Researcher: An arginine on a helix of the target, a YCII-related domain-containing protein from Eubacteriales, meets both a glutamate and a tryptophan of this nanobody.

The target sequence is MQFIVKAYDGAGMLDKRMEVRPRHLEGMSKLGDHIICAGGLLDDEGKMKGSALILDFDSRKELDDYLANEPYVLEKVWEKIEVDNINVVIANGINK

The starting nanobody is EVQLVESGGGLVQAGGSLRLSCVASGIFDDDHELAWYRQPPGNERDWVATIFGESTYYADSVKGRFTVSRDNAKNTLYLQMNSLEPEDTATYYCWDPWYGIWGQGTLVTVSS

Structure prediction before any mutation:
Amino acid sequence: MQFIVKAYDGAGMLDKRMEVRPRHLEGMSKLGDHIICAGGLLDDEGKMKGSALILDFDSRKELDDYLANEPYVLEKVWEKIEVDNINVVIANGINK
Amino acid sequence: EVQLVESGGGLVQAGGSLRLSCVASGIFDDDHELAWYRQPPGNERDWVATIFGESTYYADSVKGRFTVSRDNAKNTLYLQMNSLEPEDTATYYCWDPWYGIWGQGTLVTVSS
């Protein structure tokens, strides 16, 4: 099942986000093929305000188990998380 | 294997300046996120500055004093540190999240 996860940083969290970011990315590297895509949410000025992830898990429970151990959740960088089911129809490669 | 090597650290008096370099054996381009972190003696590693595309980001403690930049032709990330304070004493590391690697670090000591 594919899920879109939109996670929004709390106010004033940039420094904390960057402190935690290496742990976040290490955790994501262990997800392997569970990751369809991931990126930063940006405001109108191009400043980071959160994260967007498209993840593939067998169930919502498996997604919730991952999120419960996500460093940005544990450290309260993300204050609000929205999850929807998604069916990715078109995806183009991004090399970043 | 990609490696990052920092240099330019040393002993400097408060108010002084240093320029740190981080040379990569891989290719830098504008799409790479690159960052500087520092670890003060006996403390955890703190974020200093990030460059991503044309955007630069700085920890509040270094804004206006430090400048991050890169030279993609030389595969080198820079940190210009001005108006140094004793609280800036730390081992400075560069980080490339694309390769998942850290440099070995370069020590900066700021004497009062």

Modeller: That is target R21, which forms a salt bridge with binder E33 and lies against binder W95. Numbering is sequential along each chain, not by an antibody scheme. All structures and binding effects here are model predictions, and experiments might show otherwise.

Researcher: The first round is Y57F/W95Y. Binder Y57, in CDR2, grazes target L14 and G46, while W95, in CDR3, covers target R21, P22 and L25. What happens?

Modeller: The pair underperforms the start in silico. F57 meets target G46 and K47, but Y95 keeps only P22, perhaps because a single ring spans less of the helix.

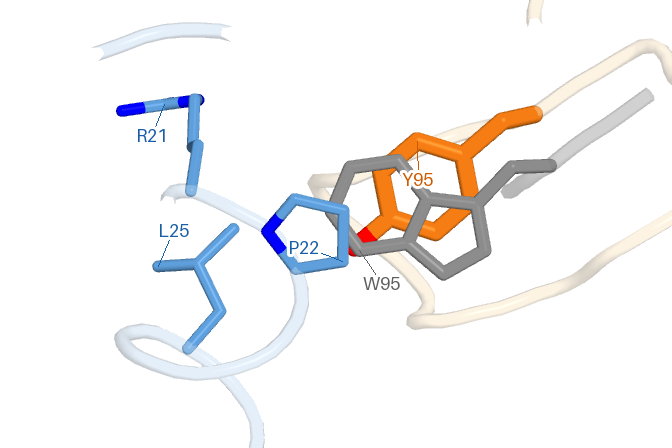
W95Y beside target R21, P22 and L25, with the old side chain gray, the new one orange and target residues blue. Only one of the repeated predictions is pictured each time, with dashes for its possible hydrogen bonds; some don't hold up in repeat predictions, and the text doesn't count them.

Researcher: What about E33Y/A59R? E33, in CDR1, holds that salt bridge, and A59 brushes target D15.

Modeller: This is predicted to be severely damaging. No reliable binding arrangement emerges, so lost charge pairing is only a possible explanation.

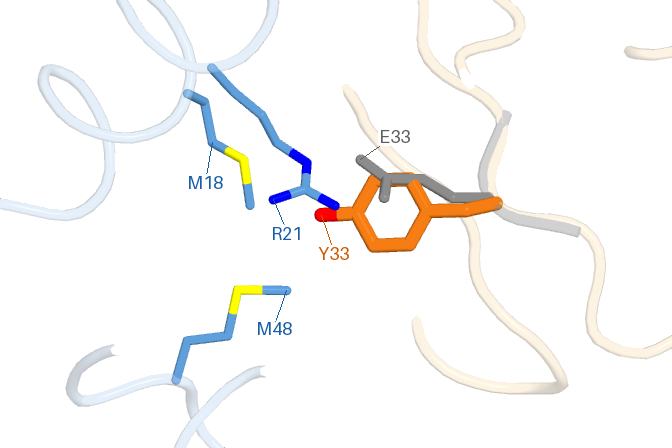
E33Y laid onto the earlier design's pose, with target M18, R21 and M48.

Researcher: And F52Q/W95M, replacing a light touch on target M48 and the tryptophan on the helix?

Modeller: It underperforms in silico. Q52 has no stable contact and M95 reaches only target P22, although binder W98 picks up target L25. A flexible chain probably substitutes poorly for the broad ring.

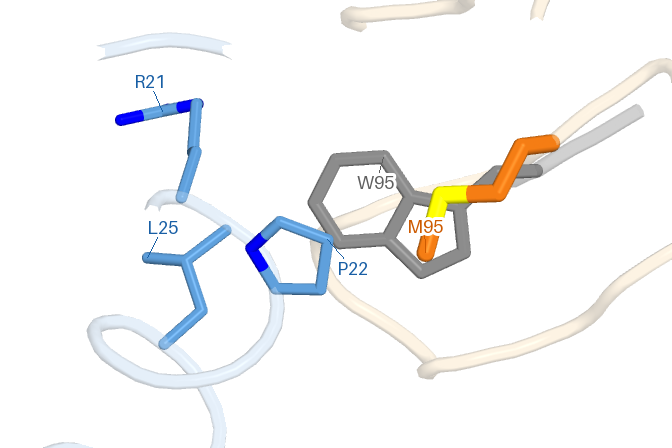
W95M with target R21, P22 and L25.

Researcher: D31T/Y57G changes an aspartate resting on target K96 and the tyrosine near target L14 and G46. How does it fare?

Modeller: It underperforms badly in silico, with no dependable pose. Glycine may loosen CDR2, but the two mutations cannot be separated.

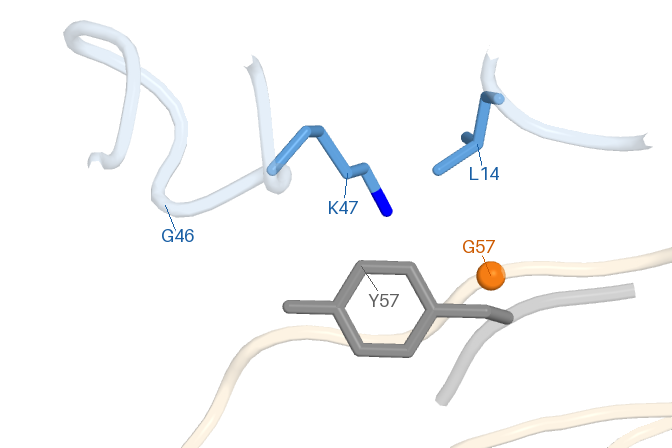
Y57G with target L14, G46 and K47.

Researcher: In S55I/P97A, the serine has no lasting contact and the proline skims target L25. What is the result?

Modeller: The pair is predicted to be advantageous and becomes the incumbent, the design to build on and compare against. I55 settles on target G46, A97 still skims L25, and binder K63 nears the like-charged target K47. Added nonpolar contact or a freer CDR3 backbone could explain the gain.

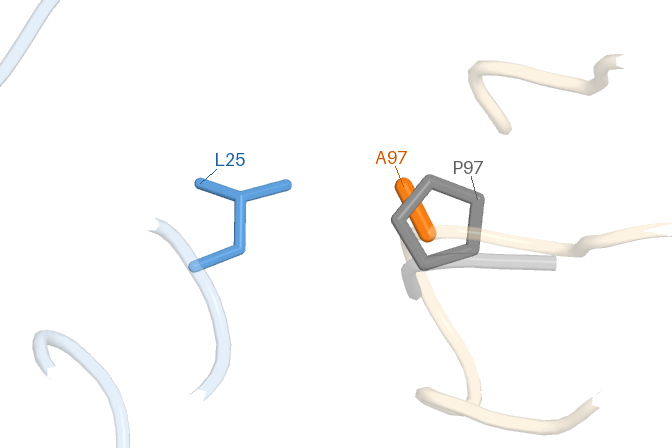
P97A with target L25.

Researcher: What of E33D/I55H, at the positions touching target R21 and G46?

Modeller: In silico it underperforms the incumbent by a wide margin. D33 keeps the salt bridge and H55 still meets G46, while target M18 trades binder T50 for Y57. These contacts do not explain so large a drop.

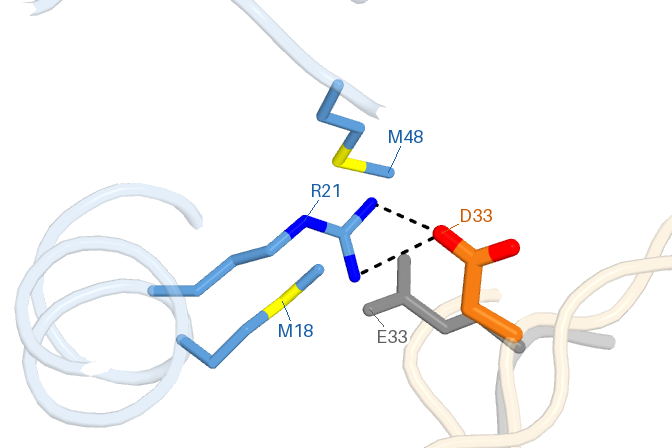
E33D with target M18, R21 and M48.

Researcher: And D31Y/Y57E? D31 touches target K96, and Y57 now lies against target L14 and K47, hydrogen bonding to the G46 backbone.

Modeller: That is predicted to be damaging. Y31 shifts to target I94, and E57 keeps its packing but loses the hydrogen bond, which may contribute.

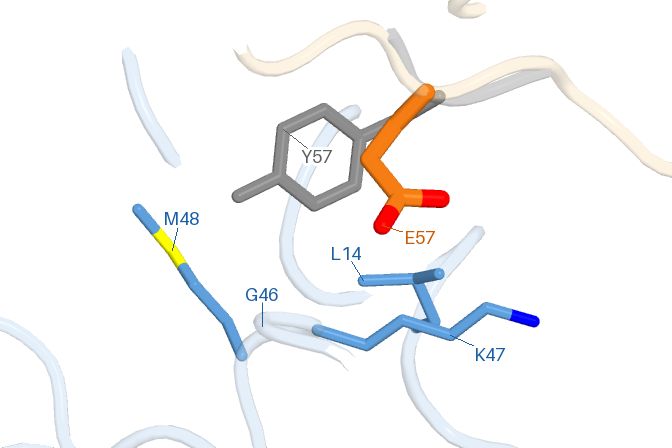
Y57E with target L14, G46, K47 and M48.

Researcher: T50E/W95F alters a threonine against target M18 and the tryptophan over target R21, P22 and L25. What follows?

Modeller: Heavy damage is predicted, and no trustworthy pose remains. A charge beside methionine and a smaller ring on the helix are both plausible causes.

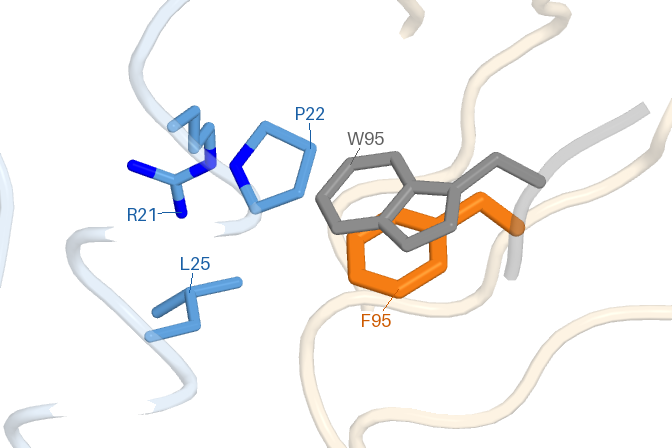
W95F with target R21, P22 and L25.

Researcher: How about Y57L/A59I? Y57 engages target L14, G46 and K47, and A59 just reaches target D15.

Modeller: The variant underperforms in silico. L57 retains only L14, I59 adds no contact, and binder D60 loses its backbone hydrogen bond to target D15. Leucine seems to lack tyrosine's reach.

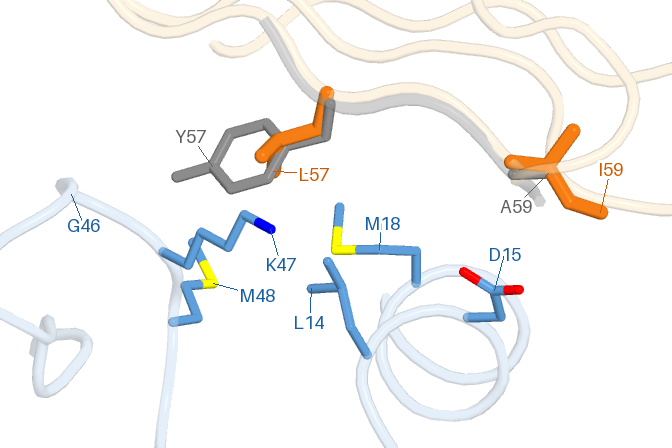
Y57L/A59I with target L14, D15, M18, G46, K47 and M48.

Researcher: What does D31L/I55V do, where the old residues contact target K96 and G46?

Modeller: It is predicted to be tolerated, with little change, so the incumbent stays. L31 grazes target I94 and N95, and V55 grazes E45 and G46. Binder F52 gains target M48, binder T56 makes a backbone hydrogen bond to target K47, and binder K63 leaves that lysine, perhaps offsetting the lighter packing.

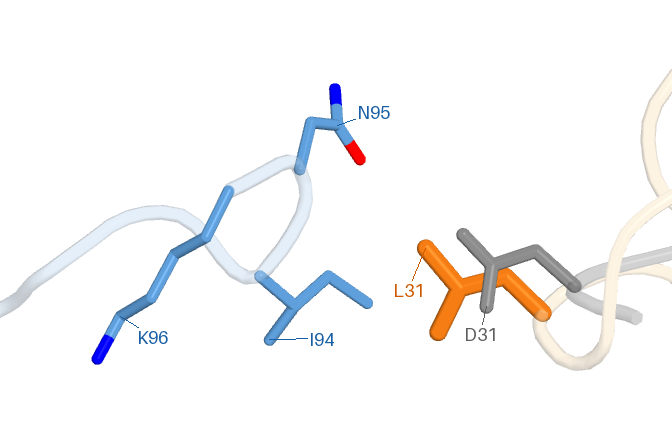
D31L with target I94, N95 and K96.

Researcher: F52D/W98R replaces two aromatics, one brushing target M48 and one against target K96. How does it compare?

Modeller: It outperforms the incumbent in silico and replaces it. D52 forms a salt bridge with target K96, which R98 also touches and binder D31 releases. The new charge pair is a likely contributor, though neither mutation appears alone.

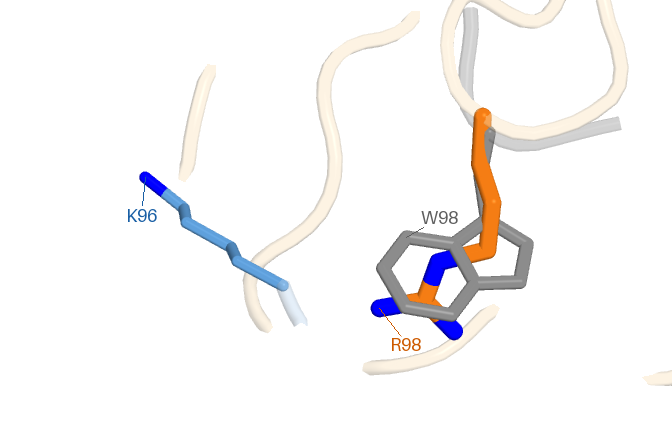
W98R with target K96.

Researcher: And Y58T/G100L? Y58 hardly reaches target D15, and G100 has no consistent partner.

Modeller: These mutations are predicted to be advantageous, and both carry forward. T58 stays marginal, L100 lies on target L25 and E26, and binder D31 regains target K96. Leucine plausibly extends the nonpolar cover along the helix.

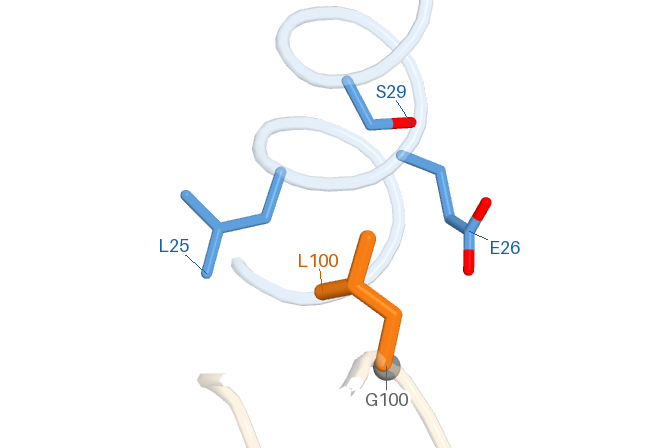
G100L with target L25, E26 and S29.

Researcher: What about D31E/W95V, changing the contacts with target K96 and with R21, P22 and L25?

Modeller: It underperforms sharply in silico. E31 only brushes target N95, and binder V95 holds no steady contact. Valine is probably too short to reach the helix.

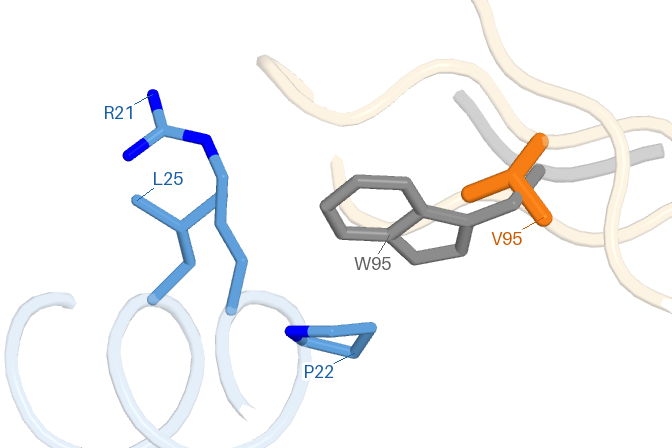
W95V with target R21, P22 and L25.

Researcher: In D52W/I55N, the aspartate pairs with target K96, and the isoleucine now just skims target E45 and G46. What is the outcome?

Modeller: The change is predicted to be damaging. W52 rests on target M48 and N55 has no stable partner. Binder Y57 hydrogen bonds to the target G46 backbone but leaves L14. The new packing may not repay the lost salt bridge.

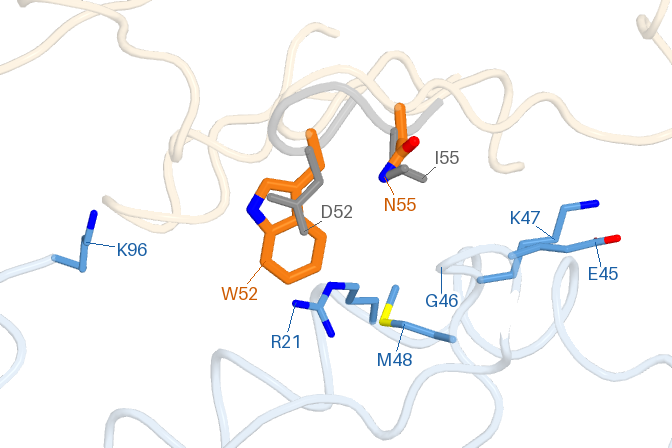
D52W/I55N with target R21, E45, G46, K47, M48 and K96.

Researcher: And D31Y/I55V, starting from contact with target K96 and a light touch on E45 and G46?

Modeller: This is predicted to be tolerated, about level with the incumbent, which stays. Y31 keeps target K96, V55 meets target K47, and binder Y57 adds target M18. That tolerance suggests Y57E is the costlier half of D31Y/Y57E, although the background differs.

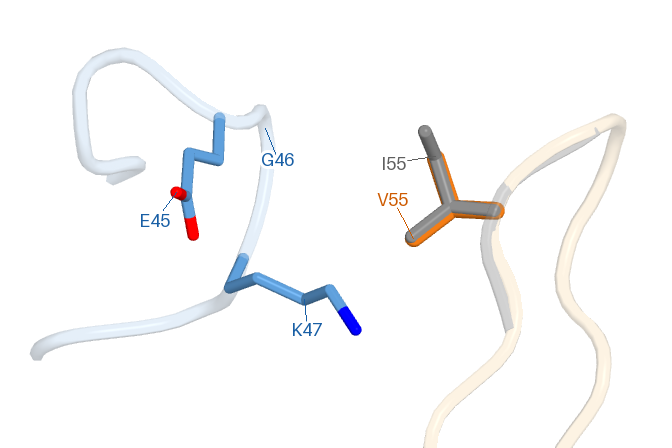
I55V with target E45, G46 and K47.

Researcher: T50Y/L100F puts rings where threonine meets target M18 and leucine meets target L25 and E26. What happens?

Modeller: It is predicted to be strongly damaging. Y50 touches target M18 and M48, and F100 touches L25 and S29. The contacts give no clear reason, though the extra bulk may fit poorly.

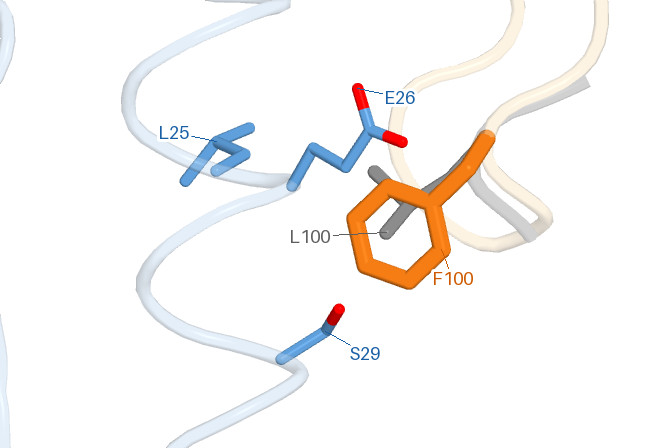
L100F with target L25, E26 and S29.

Researcher: How does E33Q/L100I fare, changing the salt bridge partner of target R21 and the leucine on target L25 and E26?

Modeller: In silico, it underperforms. I100 keeps both neighbours, Q33 packs and hydrogen bonds with R21, and target M18 passes from binder T50 to Y57. A neutral amide probably cannot match the charge pair.

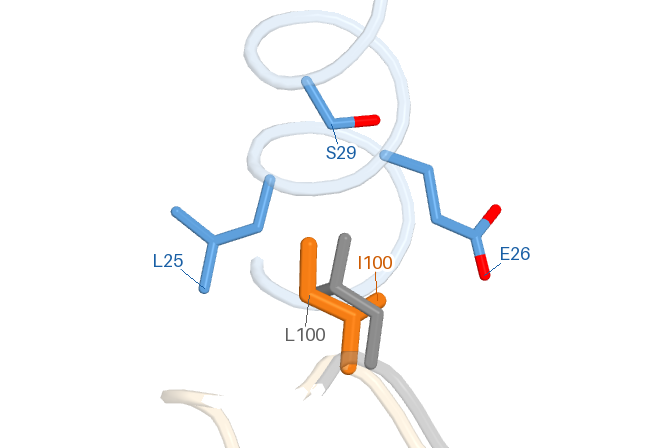
L100I with target L25, E26 and S29.

Researcher: Which design is best overall?

Modeller: The one carrying F52D/S55I/Y58T/P97A/W98R/G100L, which far outperforms the start in silico and has a confidently predicted interface.

Its sequence is EVQLVESGGGLVQAGGSLRLSCVASGIFDDDHELAWYRQPPGNERDWVATIDGEITYTADSVKGRFTVSRDNAKNTLYLQMNSLEPEDTATYYCWDARYLIWGQGTLVTVSS

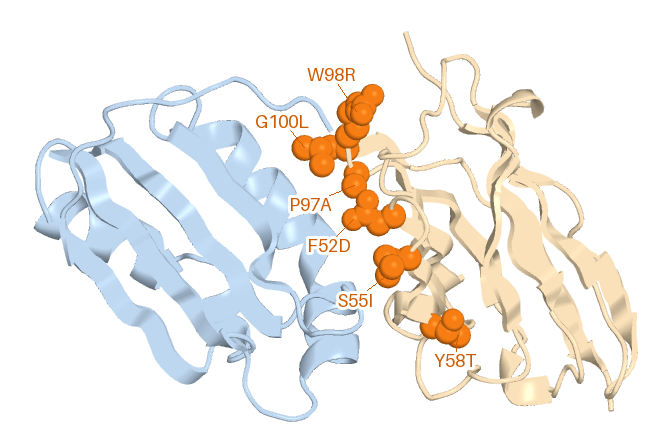
The final complex, with the target pale blue, the binder pale orange and side chains that differ from the start as orange spheres.

Researcher: What does this target want from a binder?

Modeller: The predictions favor glutamate at binder position 33 against target R21, tryptophan at 95 across target R21, P22 and L25, and leucine at 100 on target L25 and E26. In CDR2 they favor aspartate at 52 for target K96, a small threonine at 50 on target M18, and tyrosine at 57 between target L14 and K47. Binder framework residues Y37, W47, D60 and W102 also contact the helical surface, but are never varied.

Binder positions 31 and 55 allow some latitude, accepting leucine or tyrosine at 31 alongside valine at 55. The predictions argue against shrinking W95, shortening or neutralizing E33, replacing Y57, or putting charge or bulk at 50. Because every round pairs two mutations, each single-position preference remains an inference.